Substitutions in a minibinder against the phosphohistidine phosphatase SixA

A leucine in a surface loop was the landmark of this binding site, with side chains from the binder's strands and first helix gathered around it. The target was the phosphohistidine phosphatase SixA from the Terrabacteria group, and the binder was a minibinder of 68 residues. All structures and effects described here were computed, so each verdict came from a prediction and none from an assay.

Target sequence: MQHGLAKTREEDPDRPLTDEGRATVERVAARAAALGVQPDRVYHSGLLRARQTAEILAGRLGIPDRVEVRPGLEPLDPVEPVASWLDGLAGQFGAVVLVGHLPFLDRLTSLLVAGDENAQVVAFRMGGLVKLIPKGNRAGYSVAWVLAPELA

Starting binder: SVKKIVKVRLNGRLYIPVLMEDGRVINYIERKGNTIRFRFRSKDDFRAALKGYFELDEKDIEKLLKDL

The two are predicted to dock like this:
């Protein structure tokens, strides 16, 4: 999930969600709940805009106590350690959500789906949610769906 | 072939945009010993990405583009 629309550094150095950004994330979270989205954990980068987005999503999904910081989800962090970590989670959790940023999420999803972090396989939207599913007995992931804010 | 290379340090990261003779831009970003590469179709697409995709302030964007 990409964080919702945030204030600029000039407006607020901590870059919290704007009122519009919060409203967008609330609509997407409500749609995800209606679709029966049930993650075991919601991870975020620790940056305020990502934390606020994760808290809105988890609250709407009825799991406010399952929000955690995952180091290594910042905009320019390397994607390979997270890809390896996700492989290690297979069988532990049915589903997890990563709340983060571009370019990181673009590179991570492209690596997982196409084996090339530069493939740009998803057009991310602020407050948008993307579901990936493992290819079963093969390495890699398929895009199950994209929940853009305009679809919520 | 390469037309121009610029090196600018911003926010603890080294940005190395490379302008190609055909107008493409390849931006290298070095952070903590790692290098990440991004490809853009033009200098205008690169400018847009610096604002939206990389979320840089206008001052930092101008530092990158003034010599490119």
């Amino acid at each position: 999930m990409q964080h919702g629309l945030a204030k600029t550094r000039e407006e607020d150095p901590d870059r919290p969600l704007t009122d519009e950004g919060r409203a967008t994330v609330e609509r997407v979270a409500a749609r995800a709940a209606a679709l029966g989205v049930q993650p075991d954990r919601v991870y975020h980068s620790g940056l305020l805009r990502a934390r606020q987005t994760a808290e809105i999503l988890a609250g709407r999904l009825g799991i406010p106590d399952r929000v955690e910081v995952r180091p290594g989800l910042e905009p320019l962090d390397p994607v390979e350690p997270v890809a390896s970590w996700l492989d290690g989670l297979a069988g532990q959790f049915g589903a997890v959500v990563l709340v983060g940023h571009l370019p990181f999420l673009d590179r991570l999803t492209s690596l997982l789906v196409a084996g090339d972090e530069n493939a740009q396989v998803v057009a991310f939207r602020m407050g948008g949610l993307v579901k990936l599913i493992p290819k079963g007995n093969r390495a890699g992931y398929s895009v199950a769906w994209v929940l853009a804010p305009e679809l919520a | 072939s390469v037309k121009k290379i610029v090196k600018v340090r911003l926010n603890g990261r080294l940005y190395i945009p490379v302008l190609m003779e055909d107008g493409r831009v390849i931006n290298y970003i070095e952070r903590k010993g790692n290098t990440i590469r991004f490809r853009f179709r033009s200098k205008d697409d690169f400018r847009a990405a610096l604002k939206g995709y990389f979320e840089l302030d206008e001052k930092d964007i101008e530092k990158l583009l003034k010599d490119l």

That leucine, Leu76, was contacted in the starting model by the binder's Arg13, Ile29, Ile36 and Phe54. Binder residues Phe38, Tyr53 and Phe54 met Pro103 in a target helix, while Arg31 and Glu55 of the binder made salt bridges across the interface. Each step altered the template, meaning the best design so far, and was compared with it.

In step 1, Y53K in the binder's first helix was predicted to impair binding. Tyr53 had rested against the target's Leu102, Pro103 and Asp106 and made a hydrogen bond to Asp106. A lysine could in principle pair with that aspartate, but the variant could not be placed with confidence, suggesting that charge was no replacement for the phenol group. The template stayed as it was.

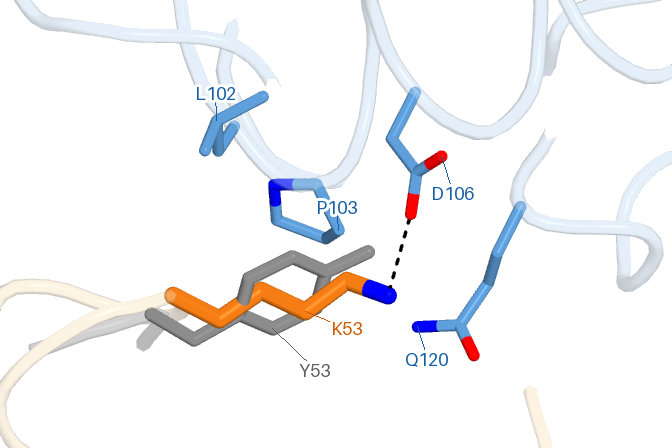
Y53K, with the old side chain in gray, the new one in orange and the target's Leu102, Pro103, Asp106 and Gln120 in blue. Here and below, any dashes link polar atoms that lie close in one sampled model; the description keeps to bonds found in a majority of the models.

Step 2 made Y15Q in the second strand, and the predicted effect was negative. The binder's Tyr15 only grazed the target's Leu76, yet glutamine left no reliable bound arrangement. So slight a contact did not explain the result. Tyrosine was kept.

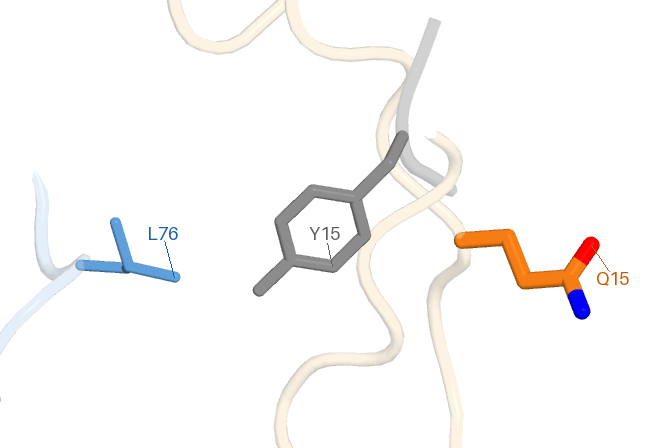
Y15Q, laid onto the template's pose beside the target's Leu76.

Step 3 combined F38Y, R39Q and Y53L, which together were predicted to be damaging. In the template, Phe38 lay against the target's Pro103 and Arg107, Arg39 brushed its Asn118, and Tyr53 bonded to its Asp106. The variant's position was uncertain, and it was set aside. Leucine cannot supply that hydrogen bond, though the loss could not be assigned to any one substitution.

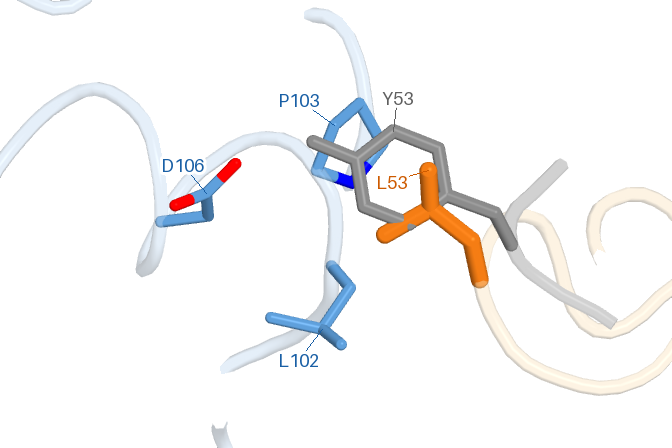
Y53L with the target's Leu102, Pro103 and Asp106.

The charge reversal E55K, in step 4, was expected to reduce affinity. The binder's loop residue Glu55 had formed a salt bridge with the target's Arg15. Lysine gave no dependable complex, plausibly because it replaced that attraction with repulsion, and glutamate remained in the template.

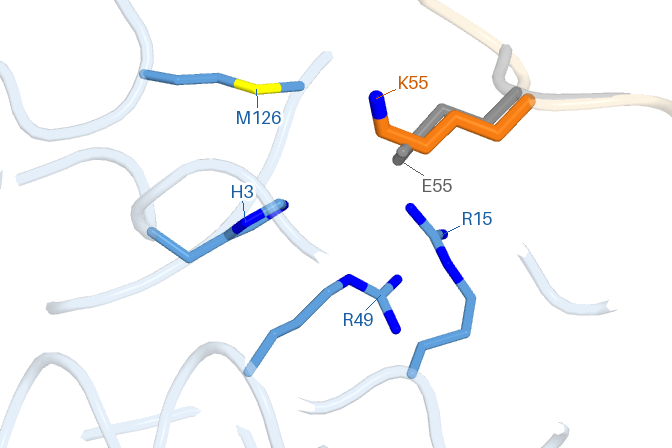
E55K, overlaid on the template's pose among the target's His3, Arg15, Arg49 and Met126.

For I36W, R37N and F54G in step 5, the predicted effect was negative. The binder's Ile36 had touched the target's Leu76 and Arg107, and its Phe54 had touched Leu76 and Pro103, while its Arg37 scarcely reached the target's Asn118. No clear binding mode emerged, and the set was dropped. Crowding by tryptophan or a gap left by glycine could have been responsible, but the effects were not separated.

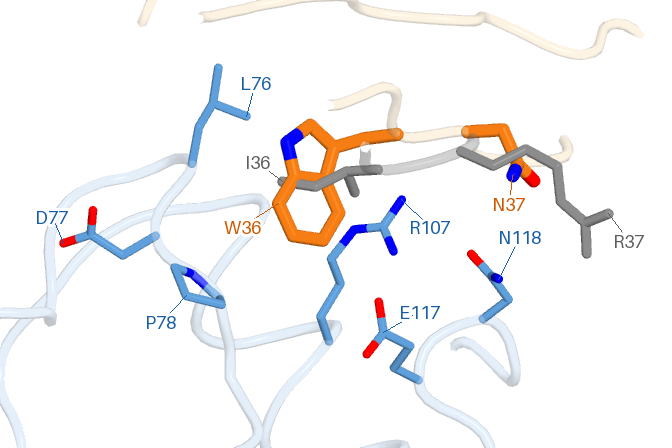
I36W and R37N with target residues including Leu76, Arg107 and Asn118.

Step 6, I29M in the third strand, was predicted to impair binding. The binder's Ile29 had sat against the target's Leu76, and with methionine the model could not settle on a placement. Both side chains are hydrophobic, so the stiffer, branched shape of isoleucine, which suits strands, may have mattered. It was retained.

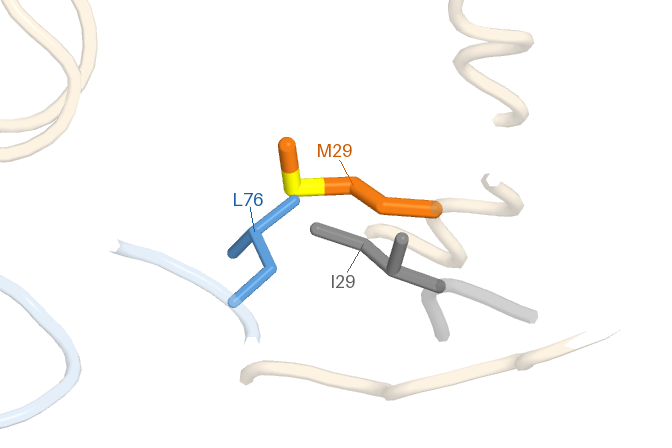
I29M beside the target's Leu76.

In step 7, R37Q in the fourth strand was predicted to be tolerated, with essentially no change. Arginine and glutamine alike made only glancing contact with the target's Asn118, consistent with a peripheral position. The substitution was not carried forward.

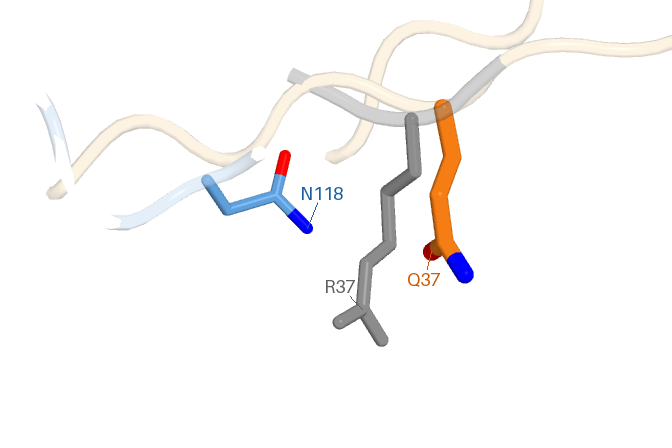
R37Q near the target's Asn118.

Step 8 introduced N11Y in a binder loop and was predicted to improve binding. Asn11 had no consistent partner, whereas Tyr11 lay against the target's Arg9. New hydrogen bonds also appeared elsewhere, from the backbone of the binder's Glu55 to Arg9, and from its Asp57 to the target backbone at Arg9 and Glu10. An aromatic ring offers arginine a broad surface, and this may have steadied the target loop against the binder. The variant became the template.

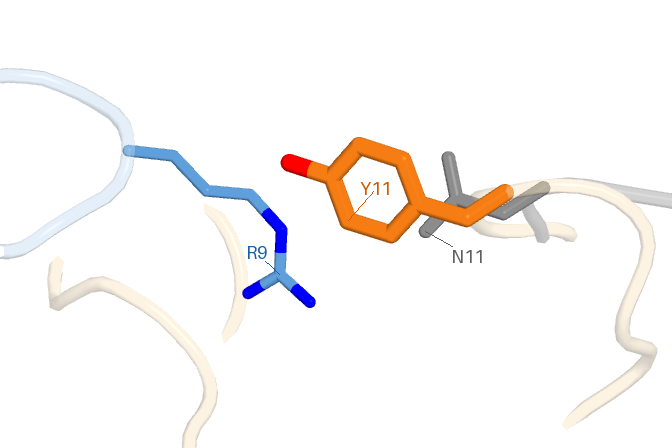
N11Y beside the target's Arg9.

Y11R, in step 9, was predicted to be severely damaging. It removed the ring that had met the target's Arg9, and the binder no longer had a well-defined position. Setting one arginine against another probably added repulsion to the loss of packing, so Tyr11 stayed.

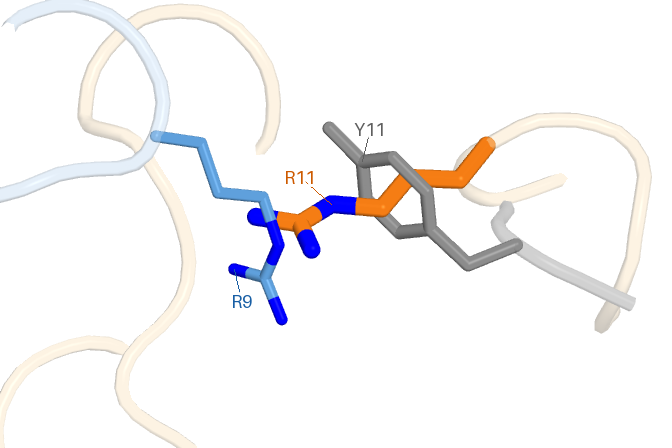
Y11R, laid onto the template's pose next to the target's Arg9.

Step 10 made Y53F, with a strongly negative predicted effect. Phenylalanine kept the ring that had met the target's Leu102 and Pro103 but lacked the hydroxyl for bonding to Asp106. That small difference left the complex uncertain, which pointed to the hydrogen bond as an anchor and fitted the lysine and leucine variants too. The template kept Tyr53.

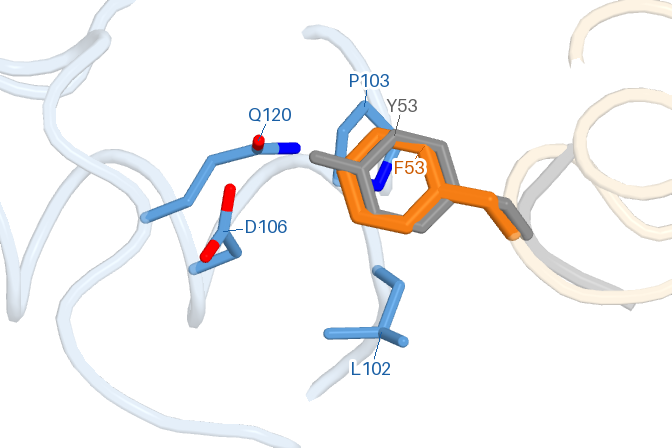
Y53F with the target's Leu102, Pro103, Asp106 and Gln120.

Together, Y15F, Y53R and L56E in step 11 were expected to reduce affinity greatly. In the template, Tyr15 had no persistent target contact and Leu56 only skimmed the target's Arg9, while Tyr53 held its place on Leu102, Pro103 and Asp106. The variant could not be positioned reliably and was discarded. Losing Tyr53 was the likeliest cause given the earlier single substitutions, though this step did not isolate it.

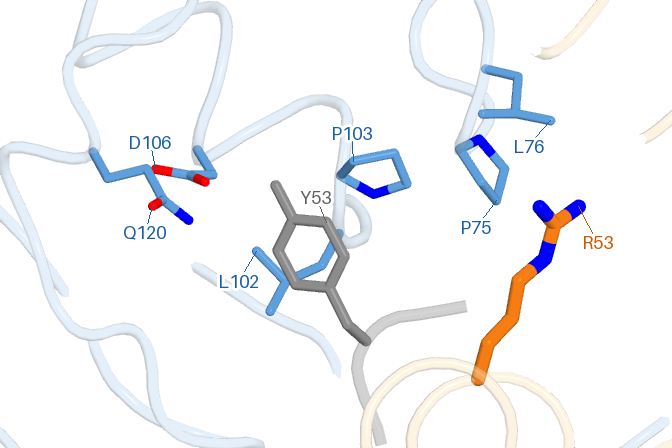
Y53R, overlaid on the template's pose with target residues including Leu76, Leu102, Pro103 and Asp106.

In step 12, E55Y was predicted to impair binding sharply. By then the binder's Glu55 made a salt bridge with the target's Arg15, a hydrogen bond to His3, a backbone hydrogen bond to Arg9 and a contact with Met126. Tyrosine yielded no trustworthy arrangement, presumably because a bulky, neutral ring could not stand in for a carboxylate there. The template was unchanged.

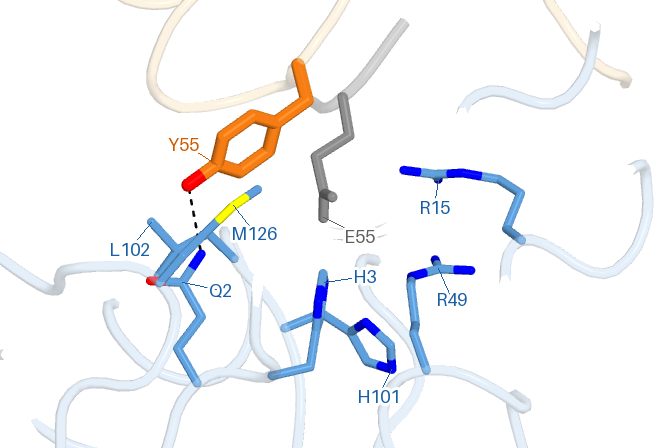
E55Y among target residues including His3, Arg15, Arg49 and Met126.

Step 13 placed R31Y in the third strand, and the predicted effect was positive. The binder's Arg31 had leaned on the target's Leu76 and formed a salt bridge with Asp77. Tyr31 gave up that bridge, kept the Leu76 contact and made a hydrogen bond to the target's Glu74. A ring may have covered the leucine better than a flexible, charged chain did. This variant took over as the template.

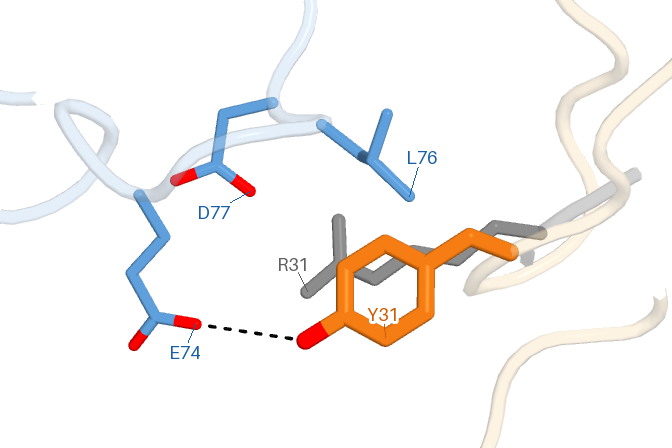
R31Y with the target's Glu74, Leu76 and Asp77.

The combination of R37M, F38W and D57Q in step 14 was predicted to be highly damaging. The binder's Arg37 had been marginal, but its Phe38 had fitted against the target's Pro103 and Arg107, and its Asp57 had touched Thr8 and Arg9 while bonding to the target backbone at Arg9 and Glu10. No convincing complex resulted, and none of the substitutions was kept. An oversized ring or disturbed loop bonds could each have contributed.

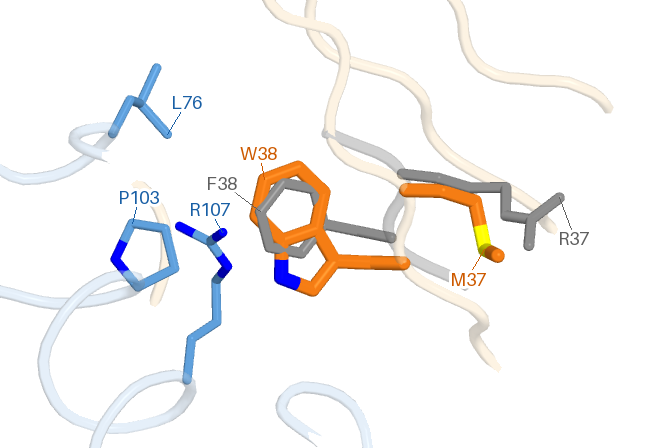
F38W and R37M with the target's Leu76, Pro103 and Arg107.

Step 15, E55G, was expected to reduce affinity by a large margin. Glycine made only faint contact with the target's Arg9 and Arg15, losing the salt bridge, the hydrogen bonds and the packing against Met126. The binder's Asp57 also lost its bond to the backbone of the target's Glu10, suggesting that the acid at position 55 helped hold the surrounding loop in place. Glycine was not adopted.

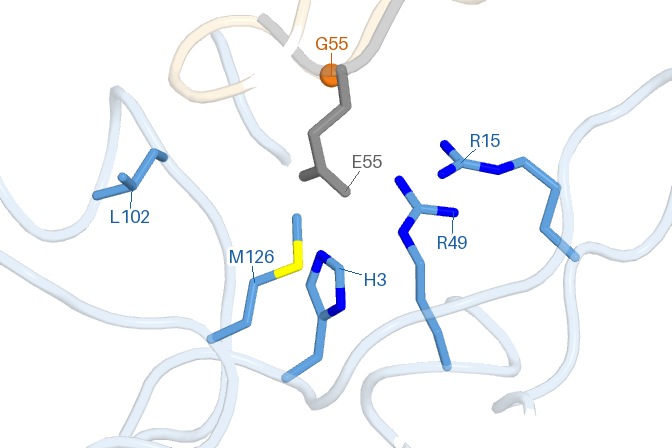
E55G with the target's His3, Arg15, Arg49, Leu102 and Met126.

In step 16, R13A, I36M and E55D were jointly predicted to be advantageous. The binder's Arg13 had packed against the target's Leu76 but lay close to the like charge of Arg9, and alanine removed that charge along with most of the contact. Met36 met the target's Leu76 and Arg107 as isoleucine had. Asp55 gave up glutamate's contacts with His3, Arg9 and Met126 but formed salt bridges with both Arg15 and Arg49 of the target. Less repulsion and better charge pairing were both plausible reasons, and neither was tested alone. All three substitutions entered the template.

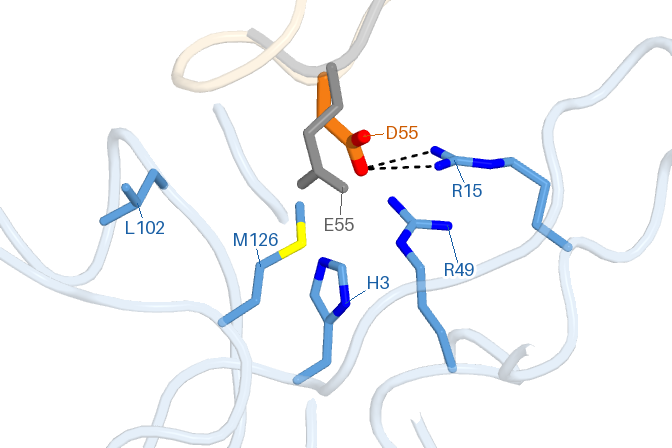
E55D with the target's His3, Arg15, Arg49, Leu102 and Met126.

Step 17 brought together Y11F, Y31E and F38Y, and the predicted effect was strongly negative. The binder's Phe11 still met the target's Arg9, its Tyr38 still met Pro103 and Arg107, and its Asp57 even gained a salt bridge with Arg9. Glu31 stayed against Leu76 but put a negative charge near the target's Asp77. That repulsion was the most visible liability, although the hydroxyls removed and added elsewhere could also have mattered. The template was retained.

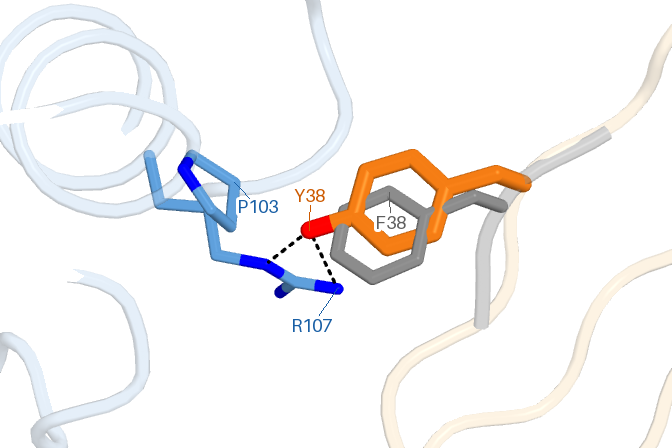
F38Y beside the target's Pro103 and Arg107.

F54V, in step 18, was predicted to impair binding greatly. Valine still touched the target's Pro103, but the neighbouring Tyr53 of the binder lost its packing with Pro103 and Asp106 and its hydrogen bond to Asp106. Gains elsewhere, from the binder's Asp55 to the target's Arg9 and Arg15 and from its Asp60 to Arg9, did not compensate. The large ring of Phe54, which was kept, seemed to help position Tyr53.

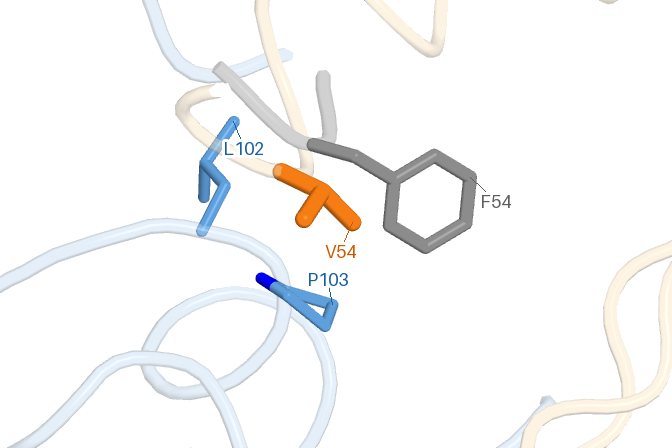
F54V beside the target's Leu102 and Pro103.

In step 19, D55W was expected to reduce affinity. Tryptophan found hydrophobic contacts with the target's Leu5 and Met126 but forfeited the salt bridges to Arg15 and Arg49. The new packing apparently did not repay the lost charge pairing, in keeping with the other non-acidic residues tried here. Asp55 remained.

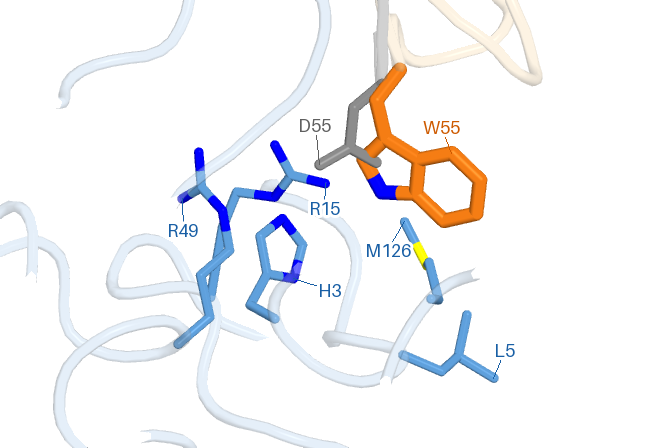
D55W among the target's His3, Leu5, Arg15, Arg49 and Met126.

The best design overall was the template from step 16, carrying N11Y, R13A, R31Y, I36M and E55D. Its interface was modelled with confidence, and it was predicted to bind far better than the starting design.

Final binder: SVKKIVKVRLYGALYIPVLMEDGRVINYIEYKGNTMRFRFRSKDDFRAALKGYFDLDEKDIEKLLKDL

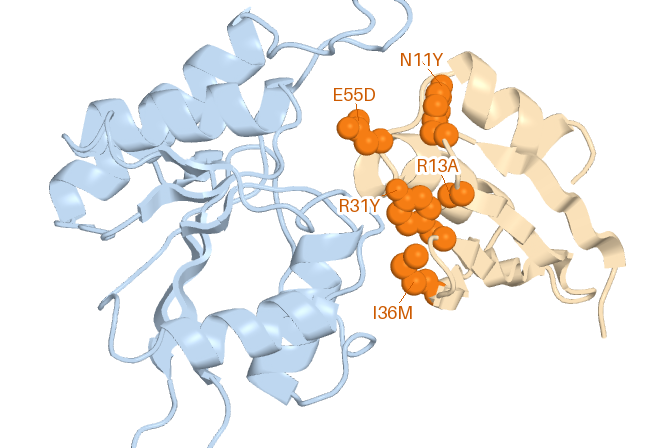
The whole final complex, with the target in pale blue, the binder in pale orange and the side chains that differ from the start as orange spheres.

Against the target's Leu102, Pro103, Asp106 and Arg107, the predictions favored an aromatic cluster. Binder position 53 needed tyrosine, hydroxyl included, and position 54 did best with the bulk of phenylalanine. Phe38 completed the cluster, although its replacements were tried only in combination. Around the target's Leu76, the favored surface was largely hydrophobic, made of the binder's Ile29, Tyr31 and methionine or isoleucine at position 36. The hydrogen bond from Tyr31 to the target's Glu74 did not persist in the final model, where the binder's Lys32 paired with the nearby Asp77.

On the target's arginine-rich side, the predictions favored tyrosine at binder position 11 against Arg9, Asp57 bonded to the backbone of the same target loop, and an acid at position 55 facing Arg15, with aspartate also reaching Arg49. They argued against putting positive charge near those arginines and, less certainly, negative charge near the target's Asp77. They also disfavored replacing the binder's Tyr53, shrinking Phe54, exchanging Ile29 for methionine or Tyr15 for glutamine, and trading the acid at position 55 for either a ring or glycine.